Side-chain substitutions in a minibinder designed against ribosomal protein uS17

The starting design is an 88-residue helical minibinder that rests its second and third helices against the strands and adjoining loops of uS17, a protein of the bacterial small ribosomal subunit.

Target sequence: MKRNKRKVLQGIVLSNKMNKTVVVSVSRKFRHPKYEKLIEKRKKYYAHSENKNLEIGSIIKIMECRPISKIKRWRVIEG

Starting binder sequence: MARIIYLVNRMIRILKEVSKKEKYRTPANTMIDYLEVSRDLVMRSSDSDEENRRYMIRVARAIIKKFDEYRDEREFREVFRNLEMIIQ

Folding the sequences together gives this model.
């Protein structure tokens, strides 16, 4: 069995206004080591997408890929 | 477009206060993400005001659809009112 070596993240489409690029919000939750409560951190990613009509608000997956540009190192894959 | 940006900034201010409550933190912060990204893109856009308005309407509709369960919560009442004003 072979495992995928590239990172896959799941997030929410924030914008599809850019040409062939979607802005995706990826949320991480972890436990504060001192207060025993959940902390949420969110990060925005720019992902390549050939689908210009990805719906804002949809949940999708992005995969790390060879750099397409200086800021675009991610690609939309099936959600 | 100035009116839409005013409404967006007002909603972000409200949502930042709402996000202080643990119960609402995730939904409020997610709404802020949508609003801040869309605002910044529209303000930098060379598109016409009509095109940018249509985009903001799509954003507002997406927020309403995704967060409909919060529509009746007191803390979100004004936010949903402002979203509706953007649409109509």
């Amino acid at each position: 069995m072979k495992r995928n070596k590239r990172k896959v993240l799941q997030g929410i489409v924030l914008s599809n206004k850019m040409n062939k690029t979607v802005v995706v919000s990826v949320s991480r939750k972890f436990r504060h080591p001192k207060y025993e409560k959940l902390i949420e951190k969110r990060k925005k990613y720019y992902a390549h997408s050939e689908n210009k009509n990805l719906e804002i608000g949809s949940i999708i997956k992005i995969m790390e890929c060879r750099p397409i540009s200086k800021i675009k190192r991610w690609r939309v894959i099936e959600g | 477009m100035a009116r839409i940006i005013y409404l967006v900034n007002r909603m972000i201010r409200i949502l930042k206060e709402v996000s202080k409550k643990e119960k609402y933190r995730t939904p409020a912060n997610t709404m802020i993400d949508y609003l801040e990204v869309s605002r910044d893109l529209v303000m930098r856009s060379s598109d016409s005001d009509e095109e940018n308005r249509r985009y903001m309407i799509r954003v507002a509709r997406a927020i309403i659809k995704k967060f409909d369960e919060y529509r009746d919560e007191r803390e979100f009442r004004e936010v949903f009112r402002n979203l509706e004003m953007i649409i109509q």

All structures and changes in binding described here are computed predictions, and none has been checked by measurement. Binder helix 2 runs from the target's Glu40 and Arg42, across Leu14, to Lys17 and Met18. Helix 3 lies over the target's Ser15, Lys17, Ile56 and Ile12. Each mutant carries one substitution in the binder and is compared with the template, the leading design at that point.

In the Val37 to Ala mutant, predicted recognition of the target is poorer than in the template. Val37, on helix 2, sits against the target's Leu14, Val23 and Lys44. The mutant cannot be placed reliably, so its contacts are unknown, but a lone methyl group probably underfills this largely nonpolar site.

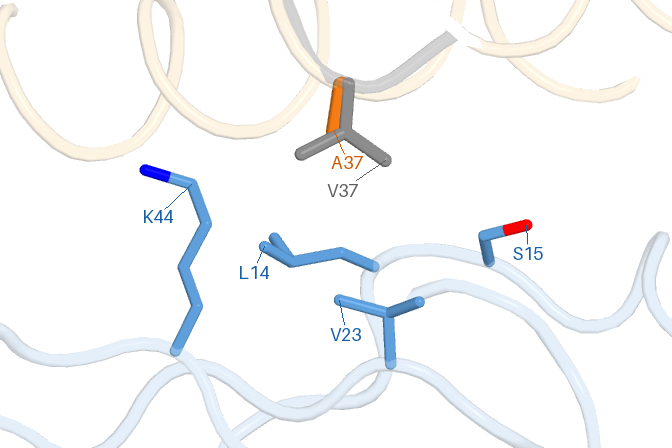
Val37 to Ala, laid onto the template's pose near target Leu14, Ser15, Val23 and Lys44, with the old side chain gray, the new one orange and target residues blue. Throughout, dashed lines are the polar contacts of just the one model drawn; the description keeps to bonds found in a majority of the models.

Predicted binding holds with Thr26 to Ser. Thr26, on helix 2, both hydrogen-bonds to and leans against the target's Glu40. Serine retains the hydroxyl and its bond while losing the packing, which suggests that the threonine methyl adds little. Thr26 stays in the template.

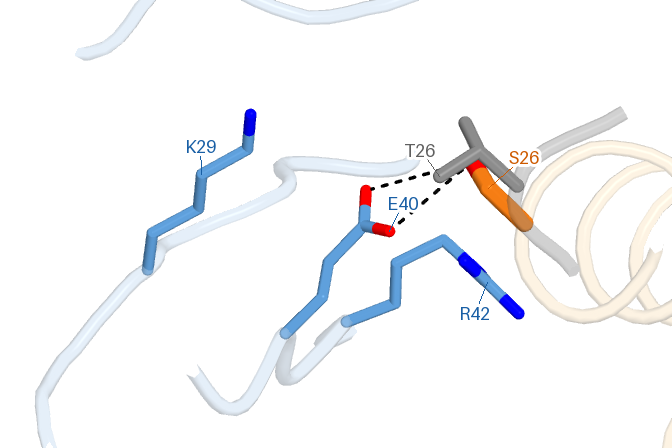
Thr26 to Ser, with target Lys29, Glu40 and Arg42.

The computed effect of Tyr55 to His on binding is neutral. On helix 3, Tyr55 hydrogen-bonds to the target's Ser15 and lies along Lys17. Histidine gives up the bond but still covers the lysine, which binder Val42 now also meets. A smaller ring appears adequate, though it is not adopted.

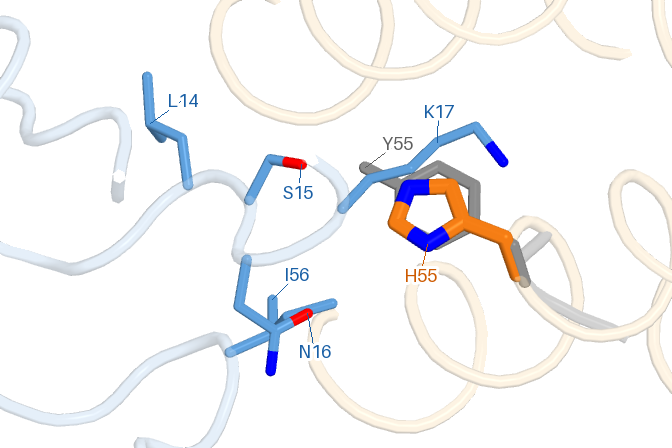
Tyr55 to His, with target Leu14, Ser15, Asn16, Lys17 and Ile56.

Against the template, Arg58 to Gln is predicted to tie on binding. This helix 3 position is peripheral: arginine only grazes the target's Asn16, and glutamine only grazes Ile56. A backbone hydrogen bond between binder Asn29 and target Arg42 disappears without evident cost. The template is unchanged.

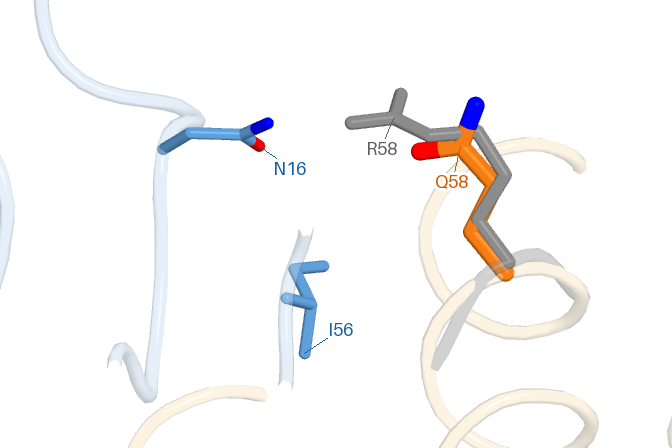
Arg58 to Gln, with target Asn16 and Ile56.

For the Ser45 to Arg mutant, we expect binding on par with the template's. Ser45, in the loop after helix 2, brushes the target's Lys17, whereas arginine finds no lasting partner. The backbone bond between binder Asn29 and target Arg42 is again lost, and the serine is kept.

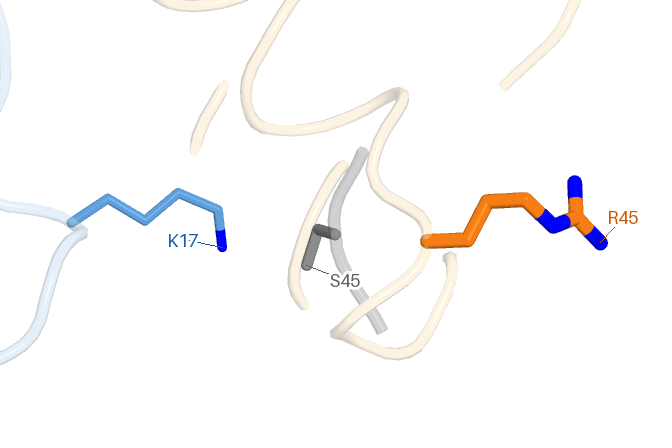
Ser45 to Arg, with target Lys17.

The Asn29 to Glu mutant looks, in the model, like neither a better nor a worse binder than the template. This helix 2 residue stays against the target's Arg42 but exchanges the backbone hydrogen bond for a salt bridge. The two polar interactions may be of similar worth, and the starting design remains the template.

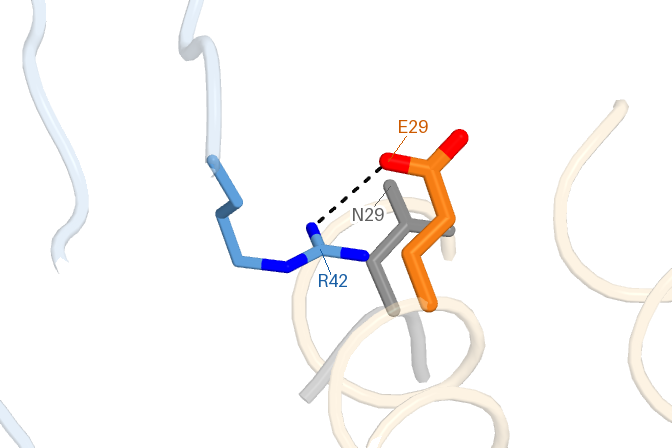
Asn29 to Glu, with target Arg42.

In the Tyr34 to Ile mutant, predicted recognition is greatly improved over the template. Tyr34, on helix 2, contacts the target's Leu14, Ile56 and Gly57 and hydrogen-bonds to the Gly57 backbone. Isoleucine keeps only the contacts with Leu14 and Ile56. Binder Lys66 takes over at Gly57, backbone bond included, and binder Thr30 settles against target Ile12. Meanwhile, binder Thr26 loses its hold on target Glu40, and the backbone bond from binder Asn29 lapses. A compact, branched side chain probably fits the aliphatic patch better and lets its neighbors close in. This mutant becomes the template.

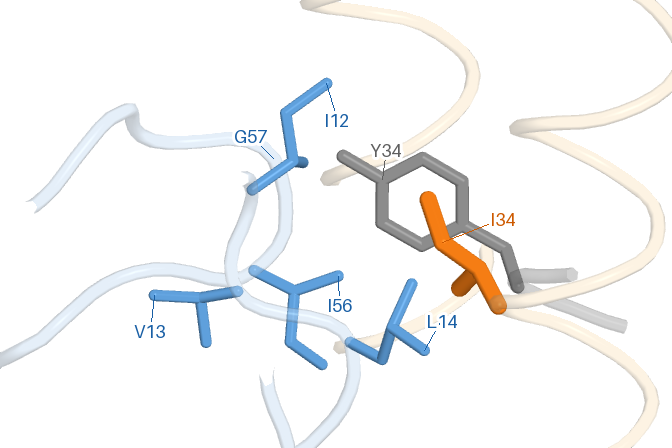
Tyr34 to Ile, with target Ile12, Val13, Leu14, Ile56 and Gly57.

Predicted binding worsens sharply with Asp33 to Asn. Asp33, on helix 2, touches the target's Leu14 and Arg42 and forms salt bridges with Arg42 and Lys44. Asparagine still meets Leu14 and hydrogen-bonds to target Ser25, but engages neither basic residue. Since the two side chains are nearly the same shape, the loss most likely reflects the missing charge. Asp33 is retained.

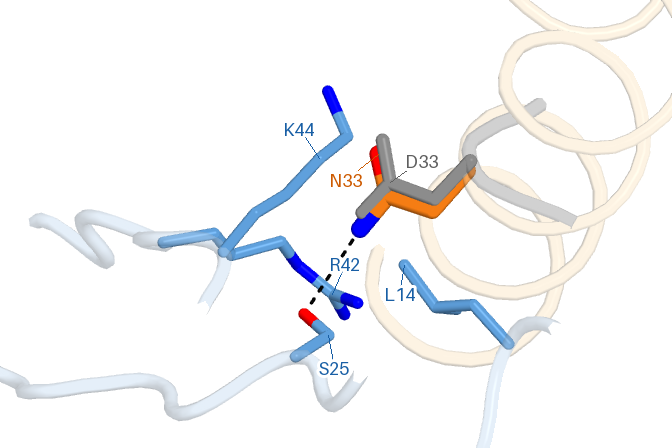
Asp33 to Asn, with target Leu14, Ser25, Arg42 and Lys44.

On the Ile34 template, the computed effect of Thr26 to Ser is neutral. Threonine now makes only glancing contact with the target's Glu40, and serine makes none that persists. There seems to be little to lose here, and the template stands.

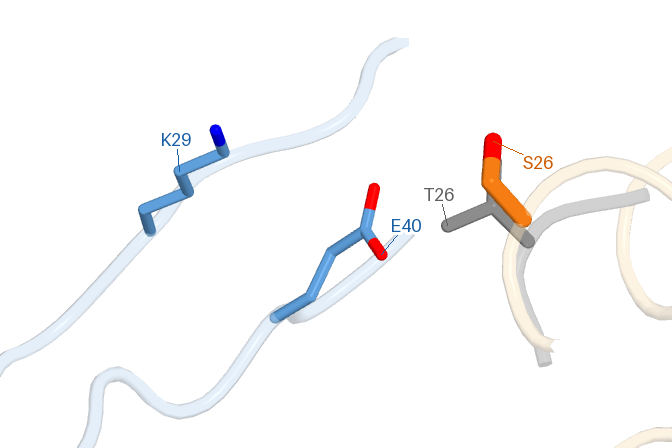
Thr26 to Ser in the Ile34 background, with target Lys29 and Glu40.

Against the template, Lys23 to Glu likely ties on predicted binding. Neither side chain at this helix 2 position maintains contact with the target, which probably explains why a full charge reversal is tolerated. It is not carried forward.

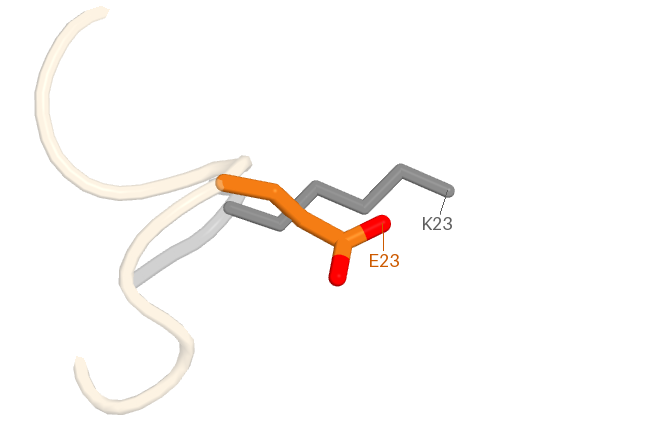
Lys23 to Glu, with no target residue close enough to be drawn.

For the Val42 to Ala mutant, expected binding matches the template's. Val42, on helix 2, rests against the target's Lys17, and alanine does not reach it. The hydrogen bond from binder Asn52 to that lysine is also lost. Both interactions appear dispensable, although the valine stays.

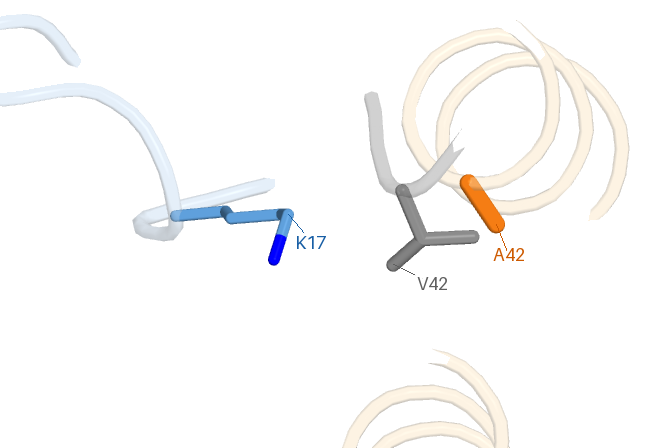
Val42 to Ala, with target Lys17.

The Ser45 to Asn mutant is modelled as neither a better nor a worse binder than the template. Like serine, asparagine only skims the target's Lys17. Binder Leu41 loses contact with target Met18, and binder Asn52 its bond to Lys17, without apparent penalty. Together with the arginine result, this suggests a permissive loop position, and Ser45 remains.

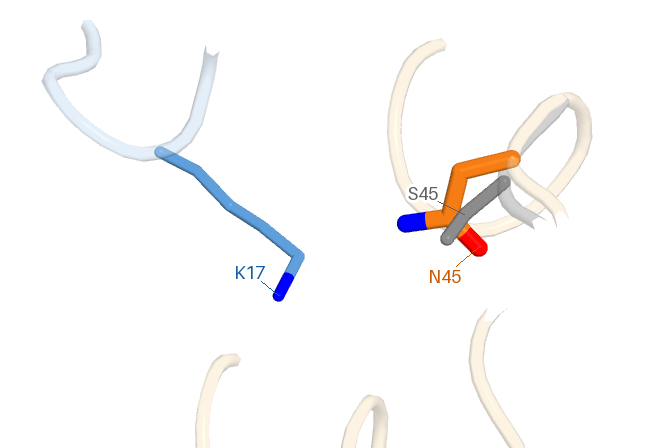
Ser45 to Asn, with target Lys17.

In the Asp47 to Asn mutant, predicted recognition is poorer than in the template. Asp47, in the same loop, forms a salt bridge with the target's Lys17, which the neutral amide hardly reaches. The bond from binder Asn52 goes too, but it was also lost in mutants that tied, so the salt bridge is the likelier cause. The aspartate is kept.

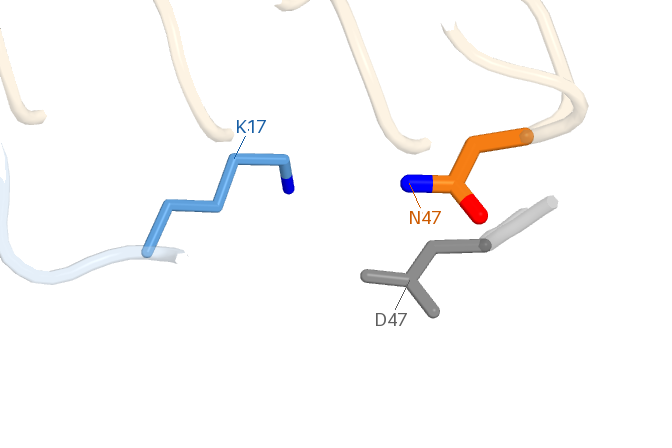
Asp47 to Asn, with target Lys17.

Predicted binding improves with Ser38 to Asp. Serine at this helix 2 position has no stable partner on the target, whereas aspartate lies against Ser15 and hydrogen-bonds to it. Binder Tyr55 also gains a bond to the backbone of target Asn16. The longer side chain, a good hydrogen-bond acceptor, appears to bridge a gap that serine leaves open. Asp38 joins Ile34 in the template.

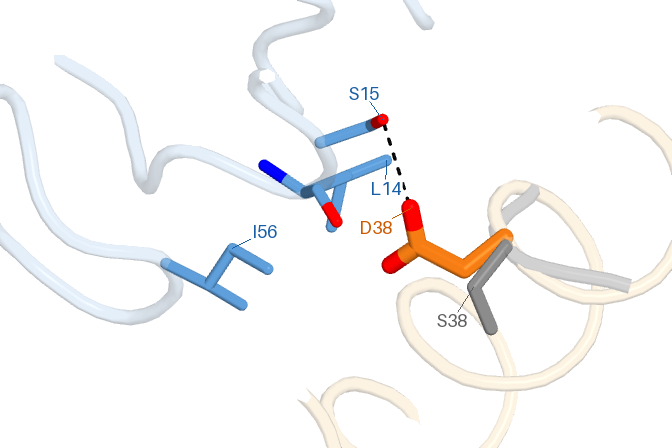
Ser38 to Asp, with target Leu14, Ser15 and Ile56.

The computed effect of Ala62 to Leu on binding is detrimental. Both side chains contact the target's Ile56 from helix 3. With leucine, however, binder Tyr55 loses its bond to the target's Asn16 backbone, and binder Lys65 loses a salt bridge with target Glu55. The added bulk may prop the helix away from the surface. Ala62 is retained.

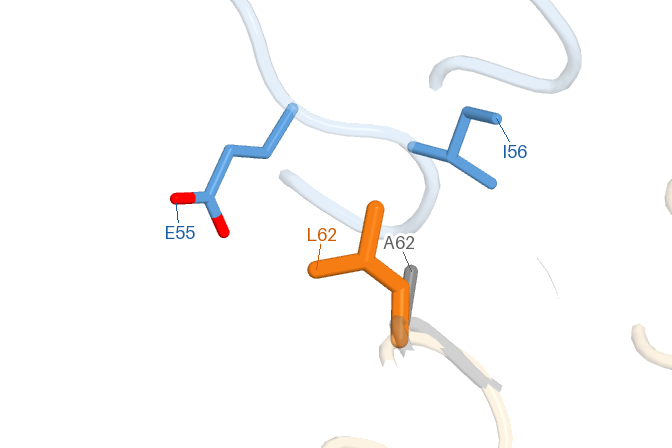
Ala62 to Leu, with target Glu55 and Ile56.

Against the template carrying Ile34 and Asp38, Thr26 to Ser is predicted to tie. A marginal contact with the target's Glu40 again disappears, consistent with a minor role for the threonine methyl. The template does not change.

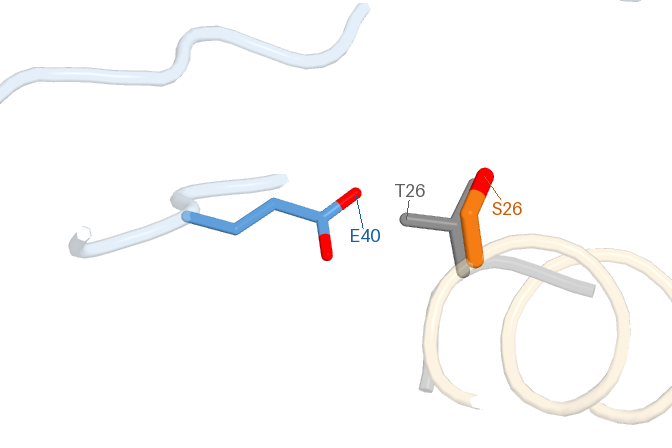
Thr26 to Ser in the Ile34 and Asp38 background, with target Glu40.

For the Arg25 to Leu mutant, we expect binding to be stronger than the template's. Arg25, early in helix 2, makes no sustained contact, while leucine nestles against the target's Leu38 and Glu40. Binder Glu22 now touches that same leucine on the target and forms a salt bridge with Arg31, and binder Thr26 hydrogen-bonds to target Lys29. A nonpolar anchor probably seats this end of the helix, and removing a positive charge near basic target residues may also help. Leu25 enters the template.

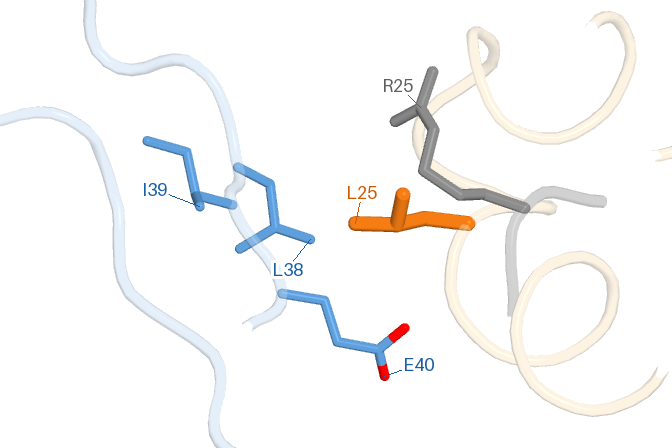
Arg25 to Leu, with target Leu38, Ile39 and Glu40.

The Lys66 to Arg mutant looks, by prediction, like neither a better nor a worse binder than the template. From helix 3, either side chain lies against the target's Gly57 and hydrogen-bonds to its backbone, so either long donor seems to serve. An added contact between binder Leu25 and target Ile39 brings no clear benefit, and Lys66 stays.

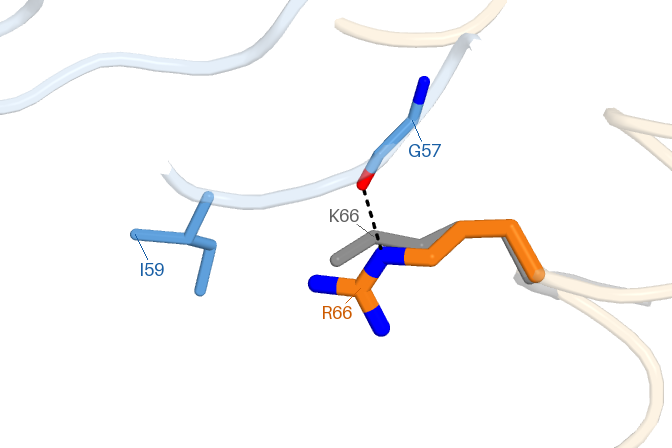
Lys66 to Arg, with target Gly57 and Ile59.

In the Asp38 to Pro mutant, predicted recognition is far poorer than in the template. Proline gives up the interactions with the target's Ser15 and only grazes Leu14. Binder Ile34, Leu41 and Val42 lose their contacts with target Leu14, Met18 and Lys17, respectively, although binder Asp33 gains a bond to target Ser25. Proline lacks the amide hydrogen that a helix needs, so it probably distorts helix 2 in addition to removing the Ser15 bond. It is not adopted.

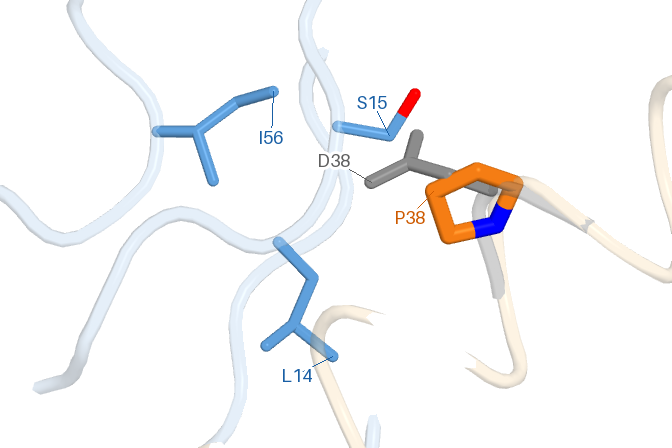
Asp38 to Pro, with target Leu14, Ser15 and Ile56.

The best design overall combines Tyr34 to Ile, Ser38 to Asp and Arg25 to Leu. It is predicted to bind far better than the starting design, and its interface is modelled with confidence.

Final binder sequence: MARIIYLVNRMIRILKEVSKKEKYLTPANTMIDILEVDRDLVMRSSDSDEENRRYMIRVARAIIKKFDEYRDEREFREVFRNLEMIIQ

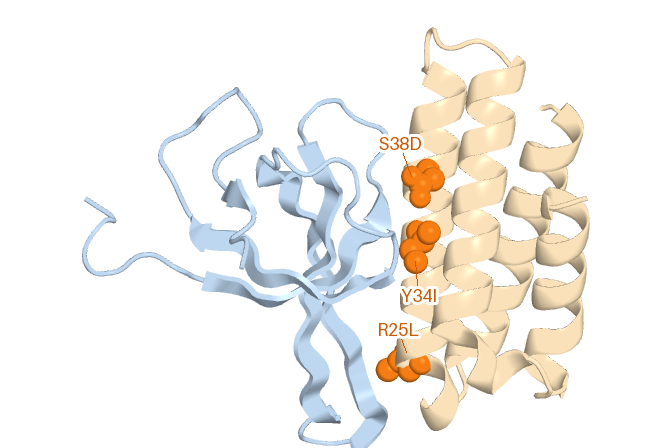
The final complex, with the target pale blue, the binder pale orange and the side chains that differ from the start as orange spheres.

The predictions favor a binder that covers this target's nonpolar patches with aliphatic side chains of well-matched size. On helix 2, these are Ile34 against the target's Leu14 and Ile56, Val37 against Leu14, Val23 and Lys44, and Leu25 against Leu38 and Glu40. On helix 3, the small Ala62 suits the close approach to target Ile56. Around this core, the predictions favor carboxylates: binder Asp33 facing target Arg42 and Lys44, Asp47 facing Lys17, and Asp38 accepting a hydrogen bond from Ser15. Either lysine or arginine at binder position 66 can engage the target's Gly57 backbone.

Binder positions 23, 26, 29, 42, 45, 55 and 58 tolerate the substitutions tried, with no predicted gain. The changes to avoid, on these predictions, are neutralizing binder Asp33 or Asp47, shrinking Val37, enlarging Ala62 to leucine, returning a bulky tyrosine to position 34, and placing proline at position 38 within the main binding helix.